Exploring nanobody mutations against the bacterial protein EYP17_01920

The target is EYP17_01920, a bacterial protein of the UPF0102 family, and the binder is a nanobody. Every structure and binding outcome here is a computed prediction, with nothing measured in a lab.

Target sequence: MKRTERGKFGEDVAVRWLEGKGIKILAKNFKVRGGEVDLVAQEGDVLAFVEVKTGRPWAFGPPESWVTPRKRKHLVRAARSYLAKNPWDGEVRFDVLAVEVRGDEVHVRHLRDAFRPE

Starting nanobody: QVQLQESGGGLVQAGGSLRLSCAASGSGLNIDSAGWYRQAPGKQREFVAISWGDRNFYAGSVKGRFTISRDNAKNTVYLQMNSLEPEDTAVYYCNVFVRGRTYWGQGTQVTVSA

Predicted starting complex, target first:
Amino acid sequence: MKRTERGKFGEDVAVRWLEGKGIKILAKNFKVRGGEVDLVAQEGDVLAFVEVKTGRPWAFGPPESWVTPRKRKHLVRAARSYLAKNPWDGEVRFDVLAVEVRGDEVHVRHLRDAFRPE
Amino acid sequence: QVQLQESGGGLVQAGGSLRLSCAASGSGLNIDSAGWYRQAPGKQREFVAISWGDRNFYAGSVKGRFTISRDNAKNTVYLQMNSLEPEDTAVYYCNVFVRGRTYWGQGTQVTVSA
Repeated sequence: MKRTERGKFGEDVAVRWLEGKGIKILAKNFKVRGGEVDLVAQEGDVLAFVEVKTGRPWAFGPPESWVTPRKRKHLVRAARSYLAKNPWDGEVRFDVLAVEVRGDEVHVRHLRDAFRPE
Repeated sequence: QVQLQESGGGLVQAGGSLRLSCAASGSGLNIDSAGWYRQAPGKQREFVAISWGDRNFYAGSVKGRFTISRDNAKNTVYLQMNSLEPEDTAVYYCNVFVRGRTYWGQGTQVTVSA
């Protein structure tokens, strides 16, 4: 699977995974200058900004490494811009959804609250 | 609007087979991708299979036993389930993407008895 196809596949799987859990998808591929987030989702009273990672199982490393400091800054910037246009009184959370692919086998891991902005 | 109708569920003995169907209806259908999910009592809904592009993908627990397929002329998605086990007992849900939007079926019950 080519790199560009992998990203689109991962997003499709992520949307299905989240919707299957009763989580509403509010926006996809939200971008601003210096920031972007793959999915903006609502889980009950929580607004989650979700980064989707797709790859082979061994390519992810330990959970604490899934979102680099640079990616965290980009996610926070996108989240702040989204919230300026879409006020939210409830909890805000930053998640990672890992779509692991080995051959024709897929496994999904959802890391809620992957980091807290400072 | 897109509507999904699942069929083919039922009661089957362990080792048996079932074929689920999911017929999509609506105007201007172009199914980008399709999949099957299932939910056992007291458990979270889990991924079973997805047909994406010209490739098919499976959860590890069903690989080799289940086969997803599509008939694009009929806008129908199938799940052939062989060598069924009691652990496969669940409500099975069909899902499709059409023009970047997801649509879910109402589910069909599959019960595998020992």

The site combines a helical stretch of the target, including F9, D12, R16 and E19, with the strands and loop spanning V101 to V106. Residues are numbered sequentially along each chain, without an antibody numbering scheme. Each candidate carries mutations in the nanobody and is compared with the parent sequence, the best design so far.

Do F57Y, N95R and T102S compromise binding? In CDR2, F57 packs against the target's M1, F9, V101, D104 and V106, while in CDR3, N95 and T102 hydrogen-bond to its R16 and E19 respectively. Yes, predicted binding falls sharply, and no reliable pose emerges. Placing arginine beside the target's R16 may cause repulsion, though any of the mutations could contribute.

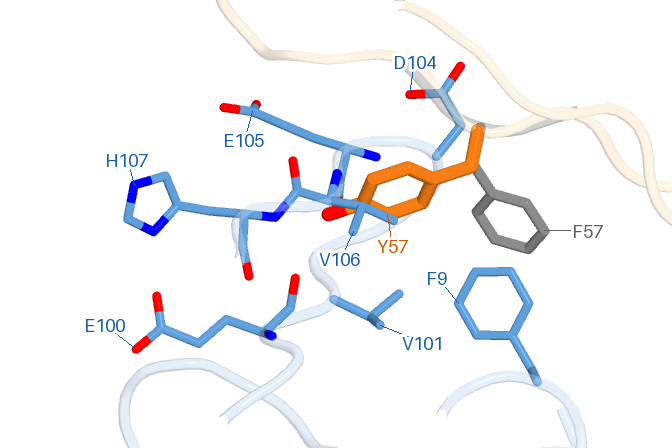
F57Y overlaid on the parent's pose near the target's F9, V101 and V106, with the old side chain gray, the new one orange and target residues blue. Here and below, any dashes link polar atoms that lie close in one sampled model; the discussion ignores those that don't recur across predictions.

Is a candidate with I50F, F57K and N95F a tighter or a looser binder? I50, in CDR2, rests on the target's F9 and R16, F57 covers the largely nonpolar patch, and N95 bonds to R16. It is predicted to be far looser, with no convincing placement. Lysine plausibly suits that patch poorly, and the new rings may crowd R16.

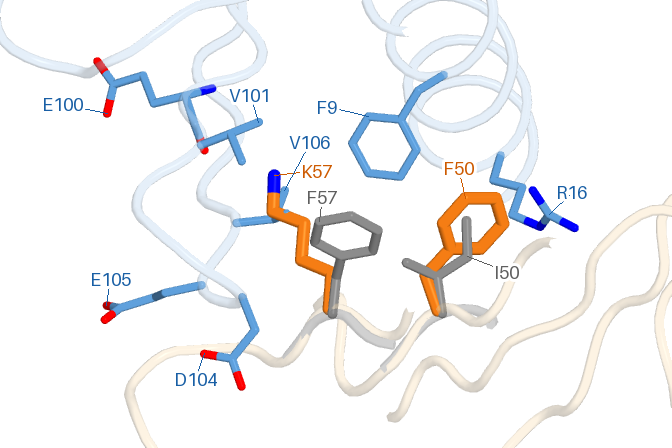
F57K and I50F overlaid on the parent's pose near the target's F9, R16 and V106.

How does S33Y compare with the parent sequence? S33, in CDR1, hydrogen-bonds to the target's R16 through both side chain and backbone. The candidate probably underperforms by a wide margin, as the model cannot settle on a complex. Serine likely fits a tight polar space that a tyrosine ring would overfill.

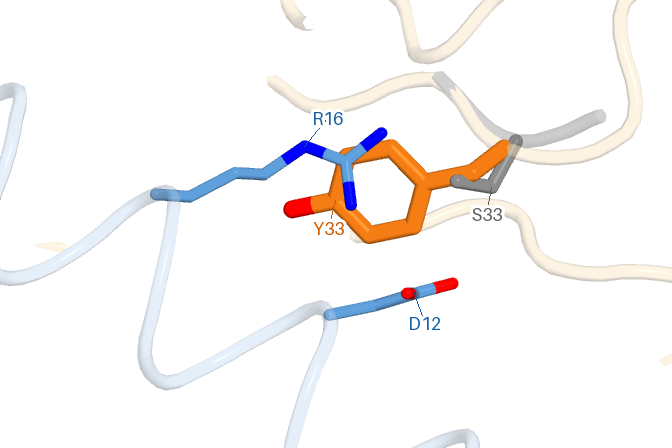
S33Y overlaid on the parent's pose beside the target's D12 and R16.

Should we expect S33G, F57M and F97W to boost binding? Alongside the S33 and F57 contacts, this changes a CDR3 ring lying against the target's D12, V15 and R16. No, expect a steep decline, with an uncertain pose. Glycine gives up serine's hydroxyl and methionine replaces a flat ring, but their effects cannot be separated from the tryptophan's.

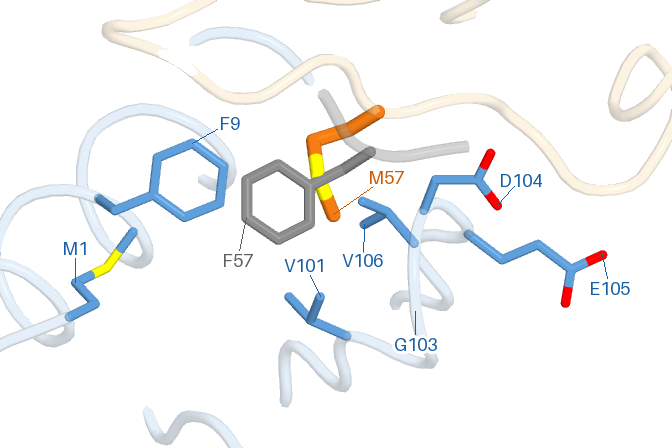
F57M near the target's M1, F9, V101 and V106.

Is binding harmed by S33H, A34Y and W52Y? S33 bonds to the target's R16, and A34 only grazes it. W52, in CDR2, spreads across the target's E5, K8, F9 and D12 and hydrogen-bonds to D12. Yes, the predicted harm is severe, leaving no dependable pose. Crowding near R16 and a smaller ring at 52 are both possible causes.

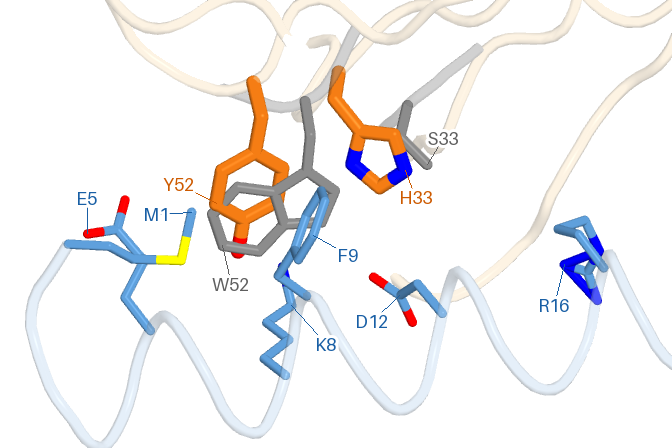
W52Y and S33H near the target's K8, F9, D12 and R16.

Does I50Q tighten or loosen the complex? The isoleucine sits against the target's F9 and R16. In the model it loosens it greatly, and the nanobody finds no clear position. A polar amide is probably a poor substitute for a branched hydrocarbon beside the ring of F9.

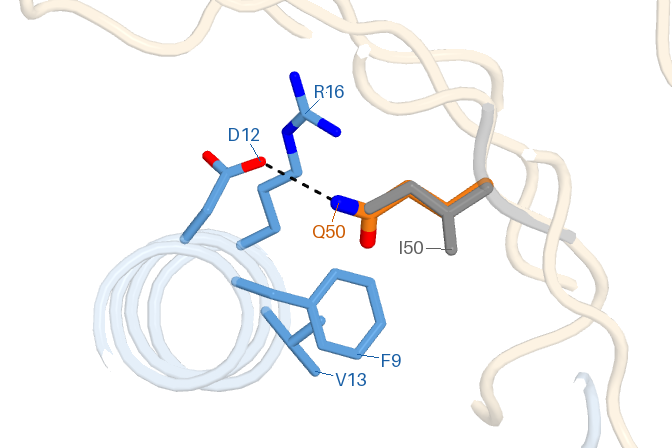
I50Q beside the target's F9, V13 and R16.

How do N30S, Y58F and T102Y fare together? N30, in CDR1, has no stable contact, Y58 in CDR2 pairs its backbone with the target's D104 and V106, and T102 bonds to its E19. This candidate is predicted to outperform the parent sequence, and takes its place.

Y102 now packs on the target's D12, V15 and R16 and hydrogen-bonds to D12. F58 keeps the backbone pairing and adds packing on D104, while S30 stays out of contact. The nanobody loses F97's packing on D12 and G100's backbone bond to the target's K28. Tyrosine's wider coverage of the helix may explain the gain, though it is not tested alone.

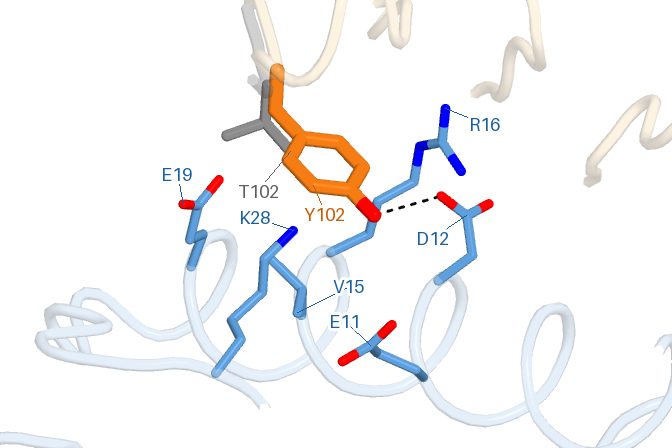
T102Y near the target's D12, V15, R16 and E19.

Is a boost likely from I31L? This CDR1 isoleucine makes no lasting contact with the target. No, expect essentially no change. Leucine makes none either, which probably explains the tie, and I31 stays.

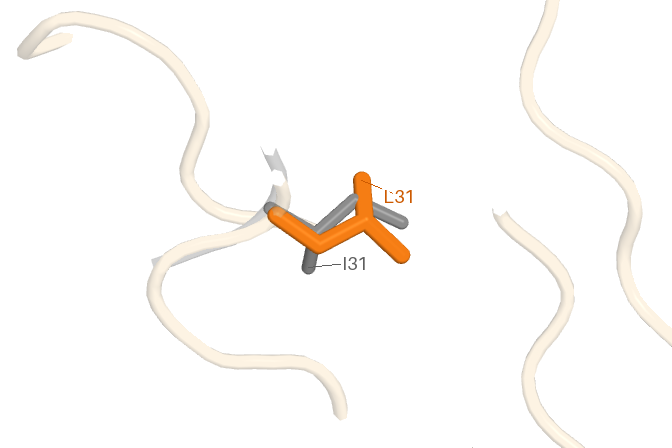
I31L, with no target residue close enough to be drawn.

Does S33W compromise binding? In the current parent sequence, S33 hydrogen-bonds to the target's D12 as well as R16. Yes, predicted binding drops heavily and the pose becomes unreliable. As with tyrosine, a large ring seems unable to take over the serine's close polar contacts.

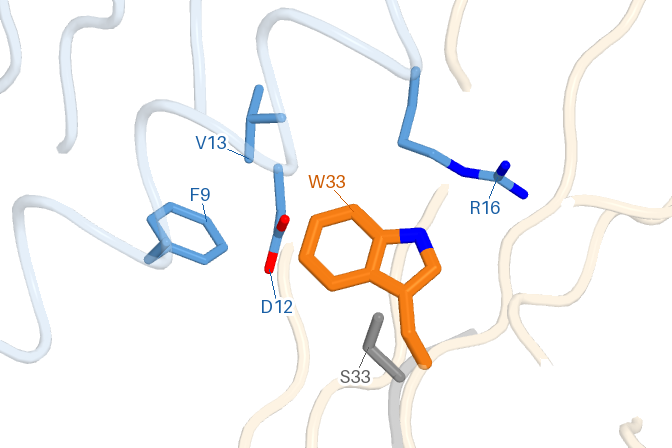
S33W near the target's F9, D12 and R16.

Do W52H, F58Y and Y102T make a tighter or a looser binder? W52 covers the target's E5, K8, F9 and D12, F58 pairs with D104 and V106, and Y102 lies over D12, V15 and R16. The prediction is much looser, without a trustworthy pose. Two mutations restore residues that allowed a pose in the starting design, so suspicion falls on the smaller histidine at 52.

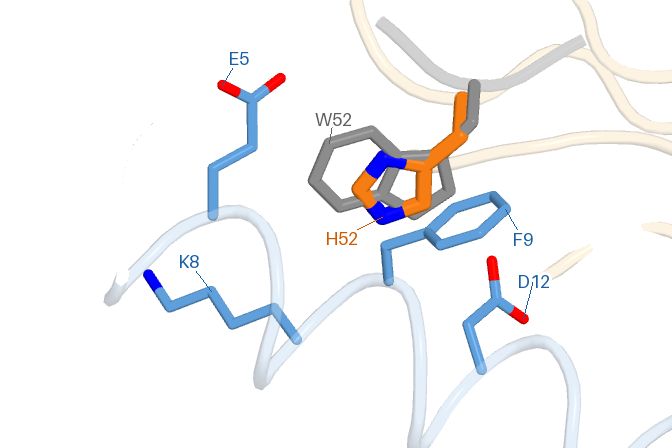
W52H beside the target's E5, K8, F9 and D12.

How does a candidate with F57Y, F97G and Y102R measure up? F57 covers the patch around the target's V101, F97 now only brushes D12 and R16, and Y102 packs on the helix. It probably falls far short, as no firm pose is found. Arginine near the target's R16 and a hydroxyl in the nonpolar patch could both be costly.

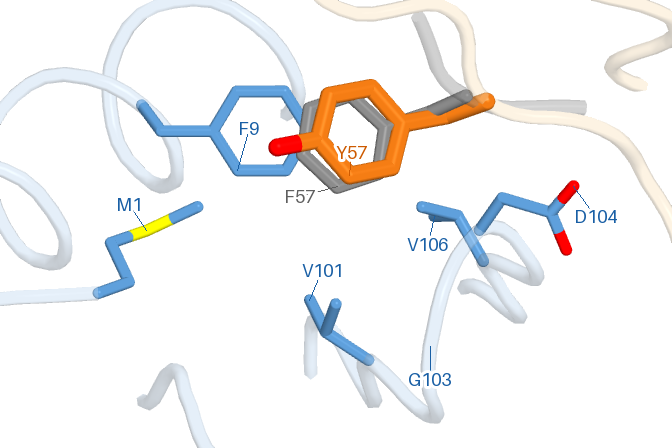
F57Y near the target's M1, F9, V101 and V106.

Should S33R, W52S and F58I improve binding? S33 bonds to the target's D12 and R16, W52 lies along the helix, and F58 packs on D104. No, expect a large decline, with no well-defined complex. Serine at 52 removes a broad packing surface and arginine at 33 may repel R16, although neither is isolated here.

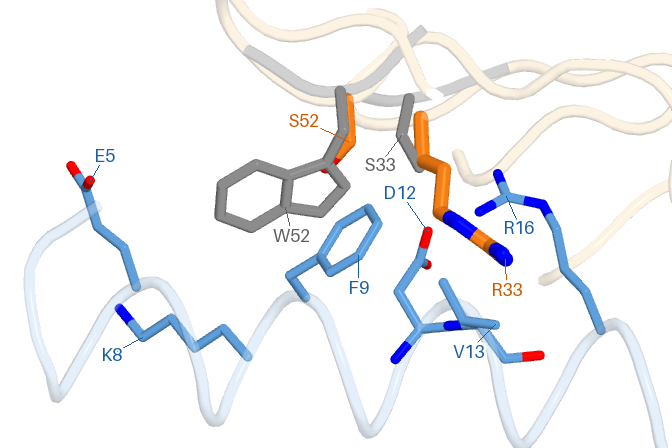
S33R and W52S overlaid on the parent's pose near the target's F9, D12 and R16.

Do N56Q, V98A and R101N weaken binding? N56, in CDR2, just reaches the target's D104, while the nanobody's V98 and R101, in CDR3, have no regular contacts. No, they are predicted to strengthen it, and all three carry forward. Q56 remains marginal, A98 and N101 stay clear of the target, and R55 loses its bond to the backbone of the target's G103. The contacts do not explain this gain.

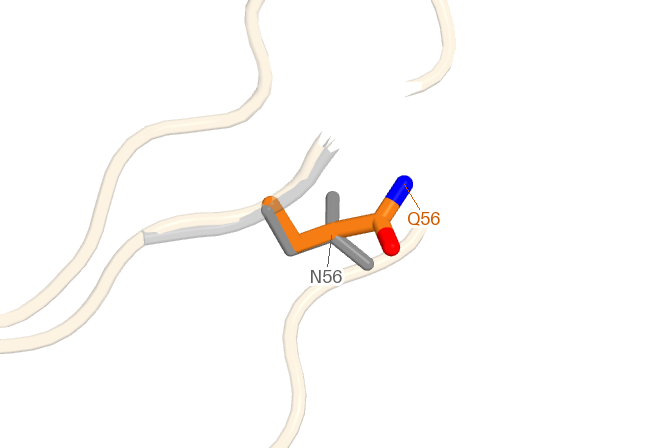
N56Q, with no target residue near enough to appear.

Is the F97K candidate tighter or looser than its parent sequence? By now F97 only skims the target's D12, R16 and K28. It is predicted to be tighter, so K97 is kept. The lysine packs against D12 and forms a salt bridge with it, and W52 regains a hydrogen bond to D12. Trading an underused ring for a complementary charge is the likely benefit.

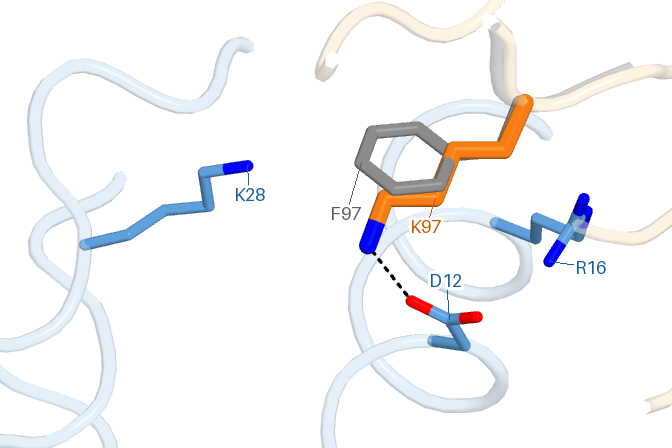
F97K near the target's D12, R16 and K28.

What do S33K, F58W and G100S do to the design? S33 bonds to the target's D12 and R16, F58 pairs with D104 and V106, and G100 in CDR3 lightly touches K28. The candidate probably does far worse, lacking a credible pose. Losing serine at 33 fits the earlier pattern, but the other mutations may share responsibility.

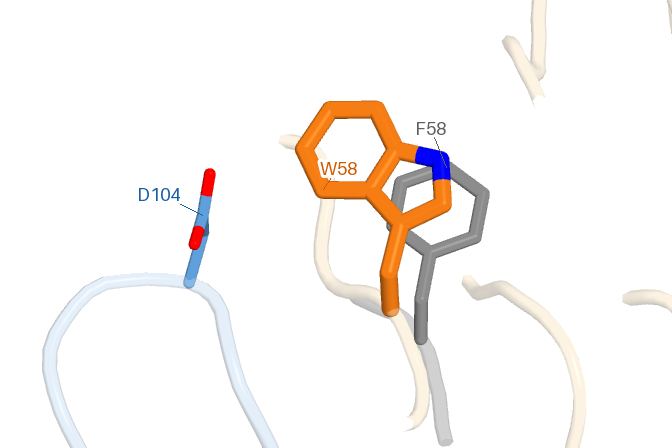
F58W beside the target's D104.

Can we expect a boost from G53S? This CDR2 glycine has no consistent contact with the target. No, expect about the same binding. Serine adds no steady contact, and the parent sequence keeps its glycine.

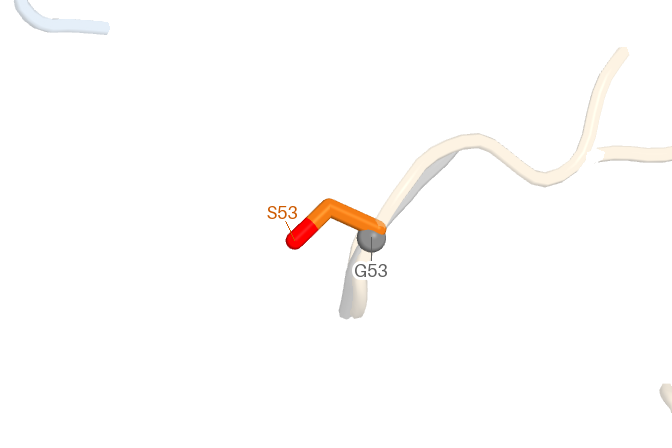
G53S, with no target residue within drawing range.

The best design overall carries N30S, N56Q, Y58F, F97K, V98A, R101N and T102Y. It is predicted to bind far better than the starting nanobody, with a confidently modelled interface.

Final nanobody: QVQLQESGGGLVQAGGSLRLSCAASGSGLSIDSAGWYRQAPGKQREFVAISWGDRQFFAGSVKGRFTISRDNAKNTVYLQMNSLEPEDTAVYYCNVKARGNYYWGQGTQVTVSA

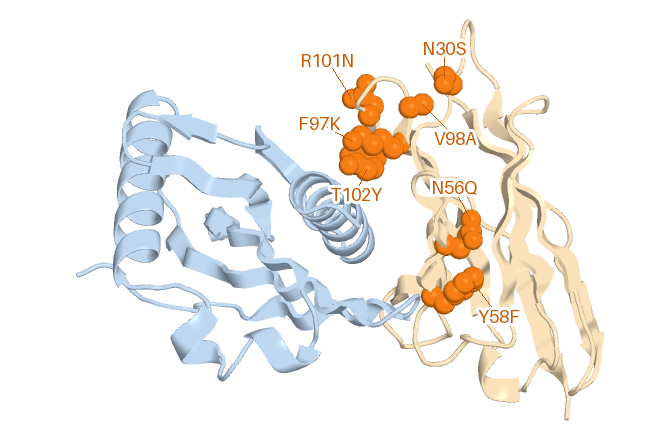
The final complex, with the target pale blue, the nanobody pale orange and side chains that differ from the start as orange spheres.

Against this target, the predictions favor surrounding D12 and R16 with well-fitted partners: a small serine at 33 bonding to both, asparagine at 95 for R16, lysine at 97 for D12, and tyrosine at 102 across the helix. Around the target's F9, they favor nonpolar isoleucine at 50 and broad aromatic surfaces from W52 and F57. Position 58 supplies backbone pairing with the target's D104 and V106, which both phenylalanine and tyrosine support. The nanobody's framework helps too, with K63 forming a salt bridge to D104 and W104 lying on the target's R16, E19 and G20.

The clearest things to avoid, on these predictions, are large rings at 33 and a polar glutamine at 50. Replacing W52, F57 or N95 also looks risky, though that evidence comes only from combined mutations.